Nanobody designs against a Sphingomonadaceae TRAM domain-containing protein

Target, a TRAM domain-containing protein from Sphingomonadaceae (possibly one domain of it): MDERLKTLQAQIIADQLAFNQATVGKRTRVLIEKPGRKPGQLVGKSPWLQSVHVYADGARIGDMIDVDIVSAGPNSLAGELTTRKEAA

Starting nanobody, numbered sequentially along the chain: QVQLQESGGGLVQAGGSLRLSCAASERISDRYTMGWFRQGPGKEREFAAAIRWSRGRTYYADSVKGRFTISRDNDKNTVYLQMNSLKPDDTAVYYCAAGQILAAVYATDEDFYAYWGQGTQVTVSS

This is the structural model for those sequences.
């Protein structure tokens, strides 16, 4: 692999990780797109097109749900359902 | 950015014990979870144990619970895995990992660990 390409790819990965990590502790809306790998897990997209994993029994593909972000990896976020959604 | 280095692997007879260490290159913040994963021959990498850096809550895979103990030394920036009552099925490369994981349900998922060590081989002979 070209060393210039390796350097650019490494910076892109680091920037994506930093952006994902900066999302931890925030609430975001997630458009549910598909089931996740684990029972009860769904995967969706944030407004910034980050992949967000969440356990959301009862939510359906196509739902827009509020998610508190509680974990971040290089390729995805993980969240919890917001407990105060009835106020909306 | 964070570099992790495992040590303490080796060959041991069934029923024996080993202690793995994982040193972090930088101070580990309270938002981090440190974990151990393992990959046996021909198998997928699987979760073994994790510890929240803040105040030390621990999590274990069912297959190691009661036999393995994860602990940390904040002053040395080091996490340990004490492995007792080892079985041949515990033979694997053991990886130390770190990630920003605030909820227990995600601590077993390797996708949320951003930093990984190179691994250390543990071989348990029958």
């Amino acid at each position: 692999m070209d060393e210039r390409l390796k350097t650019l790819q490494a910076q892109i990965i680091a920037d994506q990780l930093a952006f994902n990590q900066a999302t931890v502790g925030k609430r975001t809306r997630v458009l549910i797109e598909k089931p996740g790998r684990k029972p009860g897990q769904l995967v969706g997209k944030s407004p910034w097109l980050q992949s967000v994993h969440v356990y959301a029994d009862g939510a359906r593909i196509g739902d827009m749900i509020d998610v508190d972000i509680v974990s971040a990896g290089p390729n995805s976020l993980a969240g919890e359902l917001t407990t105060r959604k009835e106020a909306a | 950015q964070v570099q992790l280095q495992e040590s303490g692997g080796g060959l041991v007879q069934a029923g024996g014990s080993l202690r793995l260490s994982c040193a972090a290159s930088e101070r580990i913040s309270d938002r981090y979870t440190m974990g151990w994963f393992r990959q046996g021959p021909g198998k997928e990498r699987e979760f073994a144990a994790a510890i929240r850096w803040s105040r030390g809550r621990t999590y274990y895979a069912d297959s190691v619970k009661g036999r393995f103990t994860i602990s940390r030394d904040n002053d040395k920036n080091t996490v340990y895995l004490q492995m007792n009552s080892l079985k041949p099925d515990d033979t694997a490369v053991y990886y130390c990992a770190a990630g920003q994981i605030l909820a227990a349900v995600y601590a077993t998922d390797e996708d949320f660990y951003a930093y990984w060590g190179q691994g250390t081989q543990v071989t348990v002979s029958s």

All structures and outcomes described here are model predictions and have not been verified by measurement.

Design 1. Our calculations indicated that R57S was roughly neutral toward complex formation with the target. Binder position 57, in CDR2, had no stable contact with the target as either arginine or serine. Removing a long, charged side chain there apparently cost nothing and gained nothing. The starting sequence remained the current lead.

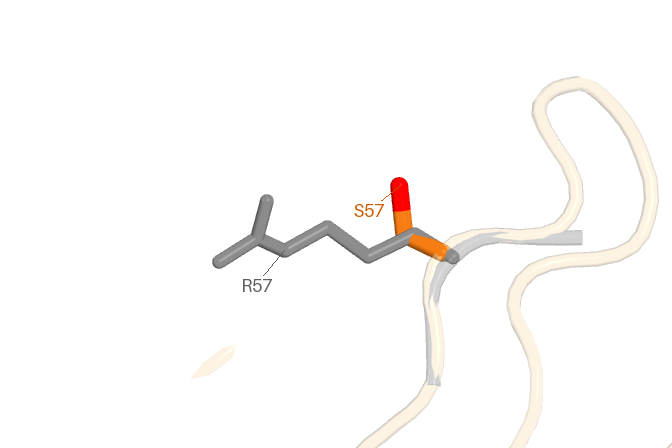
R57S, with no target residue near enough to draw; close-ups show the old side chain in gray, the new one in orange and target residues in blue. The close-ups each come from a single predicted structure, whose polar contacts are dashed; the description keeps to bonds found in a majority of the models.

Design 2. Predicted affinity annotation (I101L): a large decline from the current lead. In CDR3, I101 had rested against S71 on a target strand, whereas the leucine design could not be placed on the target with confidence. The two side chains are isomers, but isoleucine branches at the beta carbon and favors an extended backbone. That preference may have helped hold this stretch of CDR3 against the strand. I101 was kept.

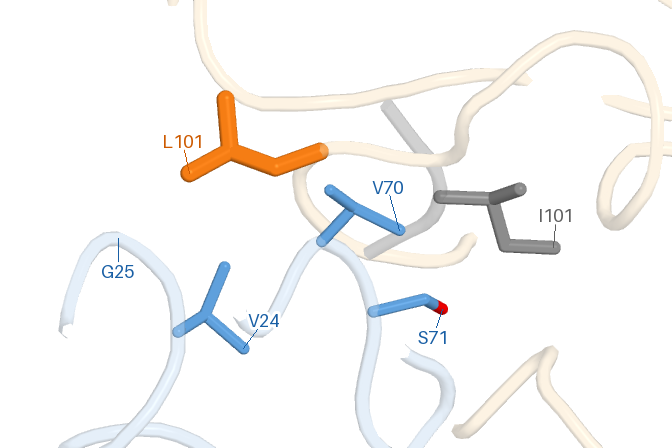
I101L, shown with target V24, G25, V70 and S71.

Design 3. Logged T108D. Predicted affinity for the target: improved. T108 in CDR3 had only grazed K38, in a target loop, while D108 formed a salt bridge with it. Offering a carboxylate to the positively charged lysine probably turned a marginal contact into a useful one. This design became the current lead.

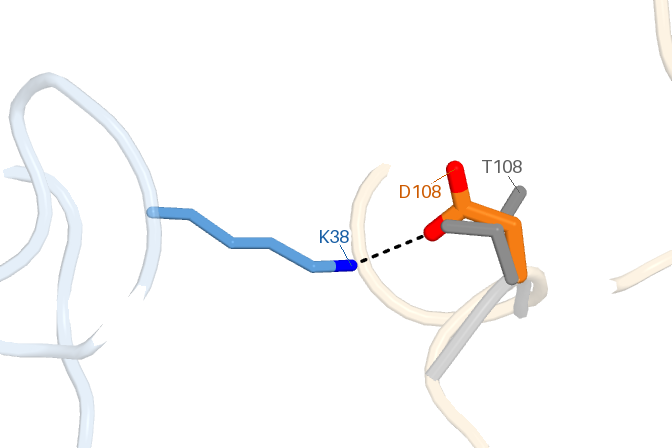
T108D, shown with target K38.

Design 4. Our calculations indicated that Y106F disfavored complex formation with the target. Y106 in CDR3 had lain against target Y55, V70, A78 and G79 and hydrogen bonded to the backbone of H53 and G79. Phenylalanine still packed against the strands, at H53, Y55, V70 and A78, but made neither hydrogen bond. Since the residues differ only by a hydroxyl, those bonds were the likely loss. Y106 stayed.

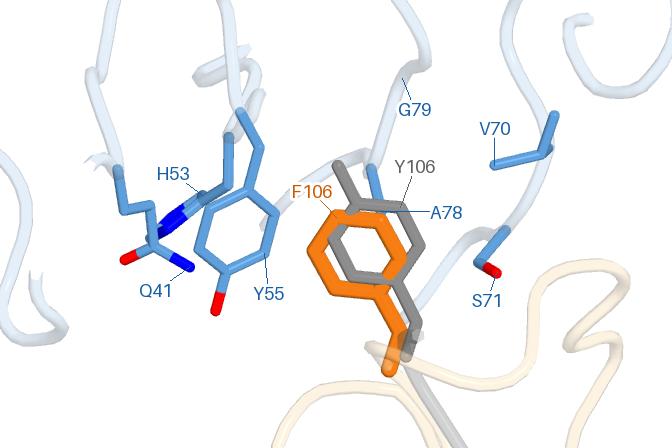
Y106F, shown with target H53, Y55, V70, A78 and G79.

Design 5. Predicted affinity annotation (F112I): a steep decline from the current lead. F112 in CDR3 had covered a broad patch of the target strands, made up of H53, S71, A72, S76, L77 and A78. With isoleucine, no reliable binding arrangement emerged. A shorter, branched side chain presumably could not stand in for the flat ring, even though it was also hydrophobic. The mutation was dropped.

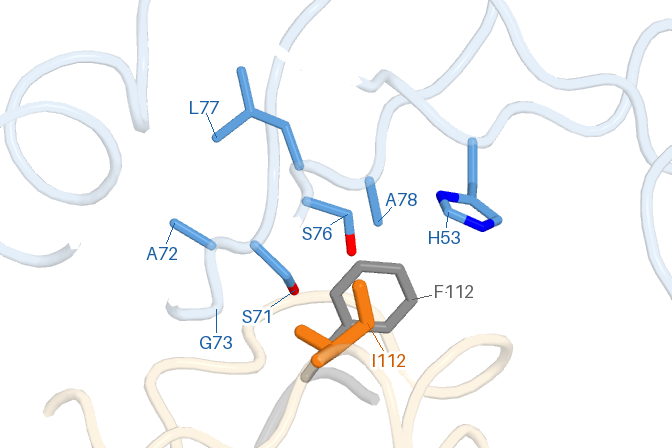
F112I, shown with target H53, S71, A72, S76, L77 and A78.

Design 6. Logged D109Q. Modelled affinity for the target: improved. In the current lead, CDR3 residues D108 and D109 had both formed salt bridges with target K38. Q109 instead lay against K38 and hydrogen bonded to Q41 and Y55 on the target strands, and the D108 salt bridge disappeared as well. Glutamine is one carbon longer than aspartate and can both donate and accept hydrogen bonds, and its new contacts apparently outweighed the lost charge pairs. The current lead now carried T108D+D109Q.

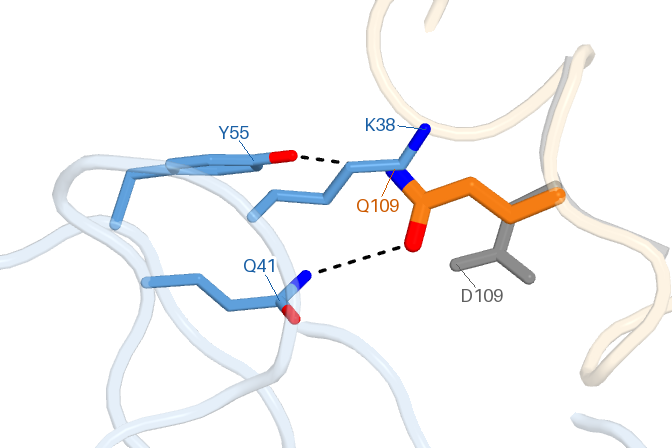
D109Q, shown with target K38, Q41 and Y55.

Design 7. Our calculations indicated that L102V disfavored complex formation with the target. L102 in CDR3 had touched both V24, in a target loop, and V70, on a strand, while its backbone hydrogen bonded to the V70 backbone and to S71. Valine preserved those bonds and the V70 contact but no longer reached V24. Binder R31 also stopped packing against V24. The shorter side chain probably left this hydrophobic spot underfilled, and L102 was retained.

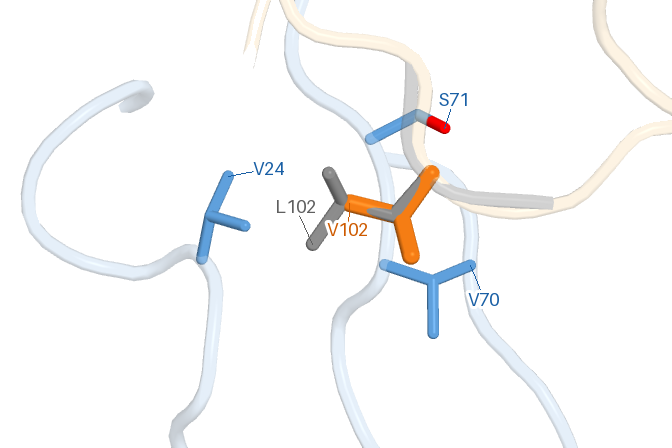
L102V, shown with target V24, V70 and S71.

Design 8. Predicted affinity annotation (R31S): no real departure from the current lead. R31 in CDR1 had leaned on target V24 and hydrogen bonded to its backbone. Serine made no lasting contact, but binder Q100 picked up a contact with V24. Either the arginine contributed little or Q100 made up for its absence. The current lead kept R31.

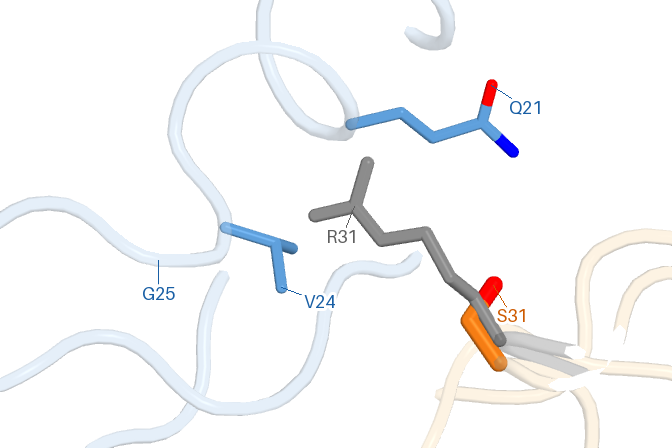
R31S, shown with target Q21, V24 and G25.

Design 9. Logged F112Y. Predicted affinity for the target: sharply worsened. In the current lead, the F112 ring sat against target H53, S71, S76, L77 and A78. Tyrosine kept S71 and A78 and added A72, but lost H53, S76 and L77, and binder Q109 lost its hydrogen bond to target Q41. The added hydroxyl found no bonding partner on the target and may have pushed the ring out of place. Together with F112I, this suggested a site fitted closely to phenylalanine, which was kept.

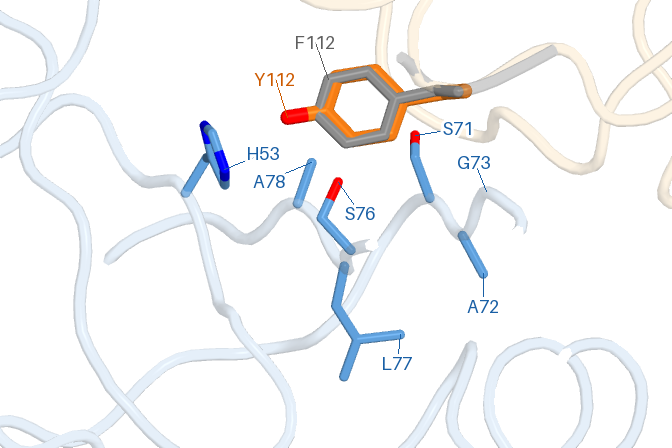
F112Y, shown with target H53, S71, A72, S76, L77 and A78.

Design 10. Our calculations indicated that Q109R strongly disfavored complex formation with the target. Q109 had rested on target K38 and hydrogen bonded to Q41 and Y55, whereas the arginine design gave no trustworthy model of the complex. Arginine is longer than glutamine and would bring a positive charge next to K38, so crowding and repulsion were both plausible causes. Q109 stayed.

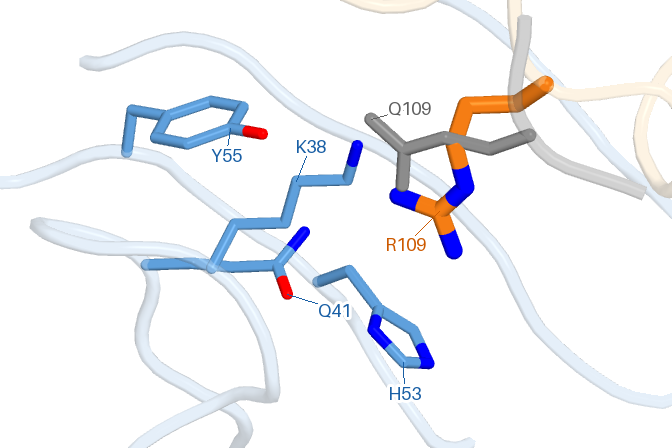
Q109R, shown with target K38, Q41, H53 and Y55.

Design 11. Predicted affinity annotation (A114P): a large decline from the current lead. A114, near the end of CDR3, had touched L17 on the target helix and P74 in a target loop. Proline retained only the L17 contact, a change that seemed too small to explain so large a drop. Its ring restricts the backbone and removes the amide hydrogen, which may have strained CDR3. A114 was retained.

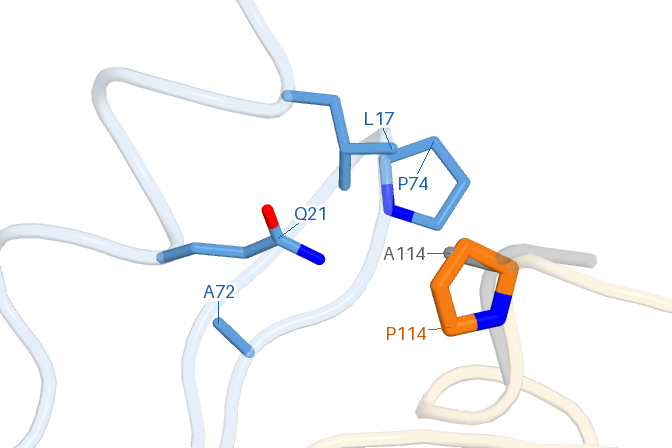
A114P, shown with target L17, Q21, A72 and P74.

Design 12. Logged L102F. Expected affinity for the target: much worsened. Phenylalanine reproduced the leucine contacts, touching target V24 and V70 and keeping the backbone hydrogen bonds to V70 and S71. Binder R31 lost both its packing and its hydrogen bond at V24, but R31S had given these up at little cost, so the contacts alone did not account for the result. With valine apparently too short, the ring may have been too bulky to fit comfortably. L102 stayed.

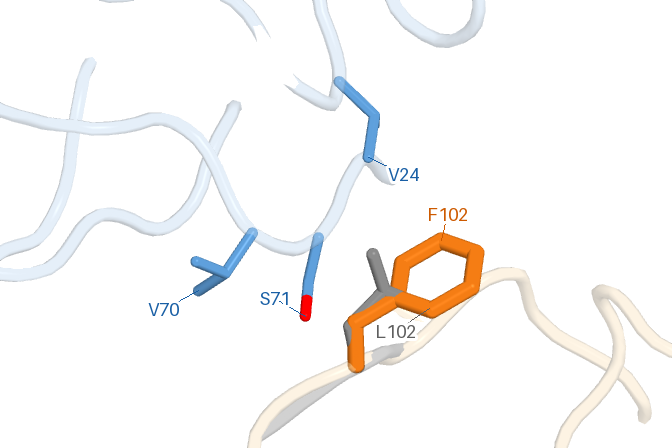
L102F, shown with target V24, V70 and S71.

Design 13. Our calculations indicated that Y115L disfavored complex formation with the target. Y115 in CDR3 had rested against L17 on the target helix, while leucine made no persistent contact with the target. The aromatic ring probably supplied the reach and surface needed to cover that hydrophobic side chain. The mutation was not carried forward.

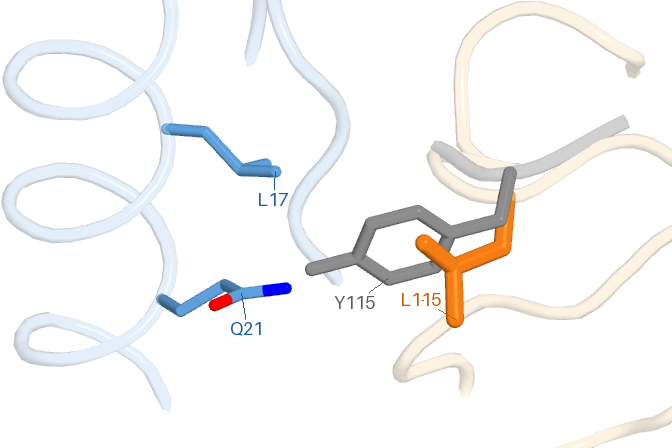
Y115L, shown with target L17 and Q21.

Design 14. Predicted affinity annotation (Q109Y): a steep decline from the current lead. In place of the glutamine contacts with target K38, Q41 and Y55, tyrosine left the position of the binder uncertain. Because tyrosine is uncharged, repulsion from K38 could not explain this result. Arginine and tyrosine are both larger than the aspartate and glutamine that this position accommodated, so limited room was the simplest shared explanation. Q109 was kept.

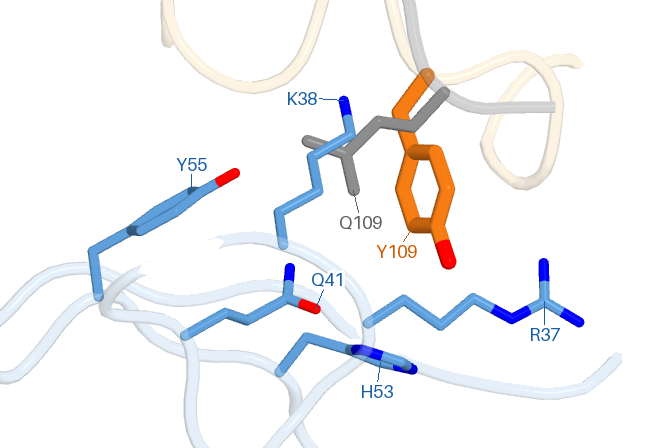
Q109Y, shown with target R37, K38, Q41, H53 and Y55.

Design 15. Logged Q100I. Predicted affinity for the target: improved. Q100 in CDR3 had lain against Q21 on the target helix and formed a backbone-to-backbone hydrogen bond with A72. Isoleucine kept both interactions and added a contact with target V24, although binder Y106 no longer packed against G79. A nonpolar side chain probably suited the valine better, and beta branching may also have steadied the extended backbone. The current lead became T108D+D109Q+Q100I.

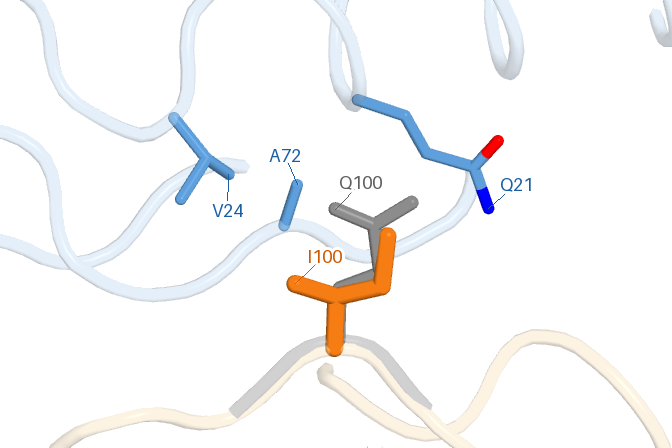
Q100I, shown with target Q21, V24 and A72.

Design 16. Our calculations indicated that Y32I was about neutral toward complex formation with the target. Y32 in CDR1 had only brushed target Q21, and isoleucine made no consistent contact. So marginal an interaction apparently added little to the interface. The current lead was unchanged.

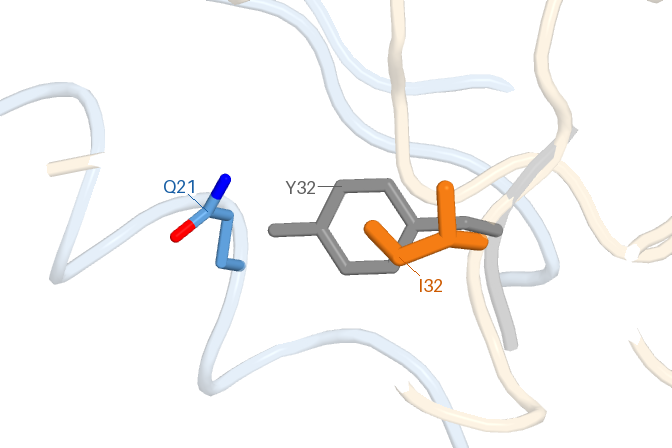
Y32I, shown with target Q21.

Design 17. Logged A114L. Modelled affinity for the target: sharply worsened. Alanine had sat against target L17 and P74, whereas leucine touched Q21, G73 and P74 and left L17. Elsewhere in the binder, Y115 also lost L17 and the L102 backbone lost its hydrogen bond to S71, while Y106 regained its packing on G79. The larger side chain probably wedged between the target helix and loop and shifted CDR3. Taken with A114P, this suggested a need for a small residue with an ordinary backbone, and A114 was kept.

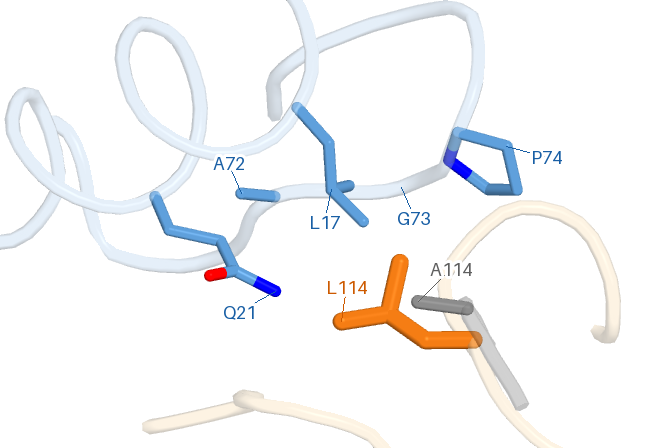
A114L, shown with target L17, Q21, A72, G73 and P74.

The best design overall was design 15, carrying Q100I+T108D+D109Q. It had a confidently modelled interface and was predicted to bind far better than the starting nanobody. T108D had helped while D109 was present, but its salt bridge was absent from the final model, and its remaining contribution was not tested.

Final sequence: QVQLQESGGGLVQAGGSLRLSCAASERISDRYTMGWFRQGPGKEREFAAAIRWSRGRTYYADSVKGRFTISRDNDKNTVYLQMNSLKPDDTAVYYCAAGIILAAVYADQEDFYAYWGQGTQVTVSS

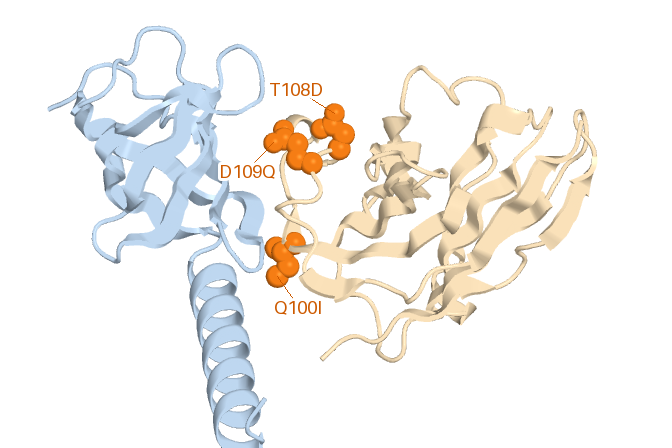
The whole final complex, with the target in pale blue, the binder in pale orange and the side chains that differ from the start as orange spheres.

For this target, the predictions favor an interface carried almost entirely by CDR3. Binder positions 100 to 102 pair with the target strand from V70 to A72 and do best with aliphatic side chains: isoleucine at 100 to reach V24, isoleucine at 101 against S71, and leucine at 102 to span V24 and V70. On the face of the strands, they favor tyrosine at 106, with its hydroxyl available to the backbone of H53 and G79, and phenylalanine at 112.

Beside target K38, they favor a neutral, medium-sized polar residue at binder position 109, with glutamine bonding to Q41 and Y55. Against target L17, they favor a small alanine at 114 and an aromatic ring at 115. Binder A103 on target V70, V105 on Y55 and the salt bridge from D111 to R37 also belong to the modelled interface, but were never varied.

The predictions argue against extra bulk at binder positions 102, 109 and 114, proline at 114, and shorter or non-aromatic replacements at 102, 112 and 115. Even close substitutions such as I101L, Y106F and F112Y are disfavored. Positions 31, 32 and 57, in CDR1 and CDR2, each tolerated the one mutation tried, with no predicted gain.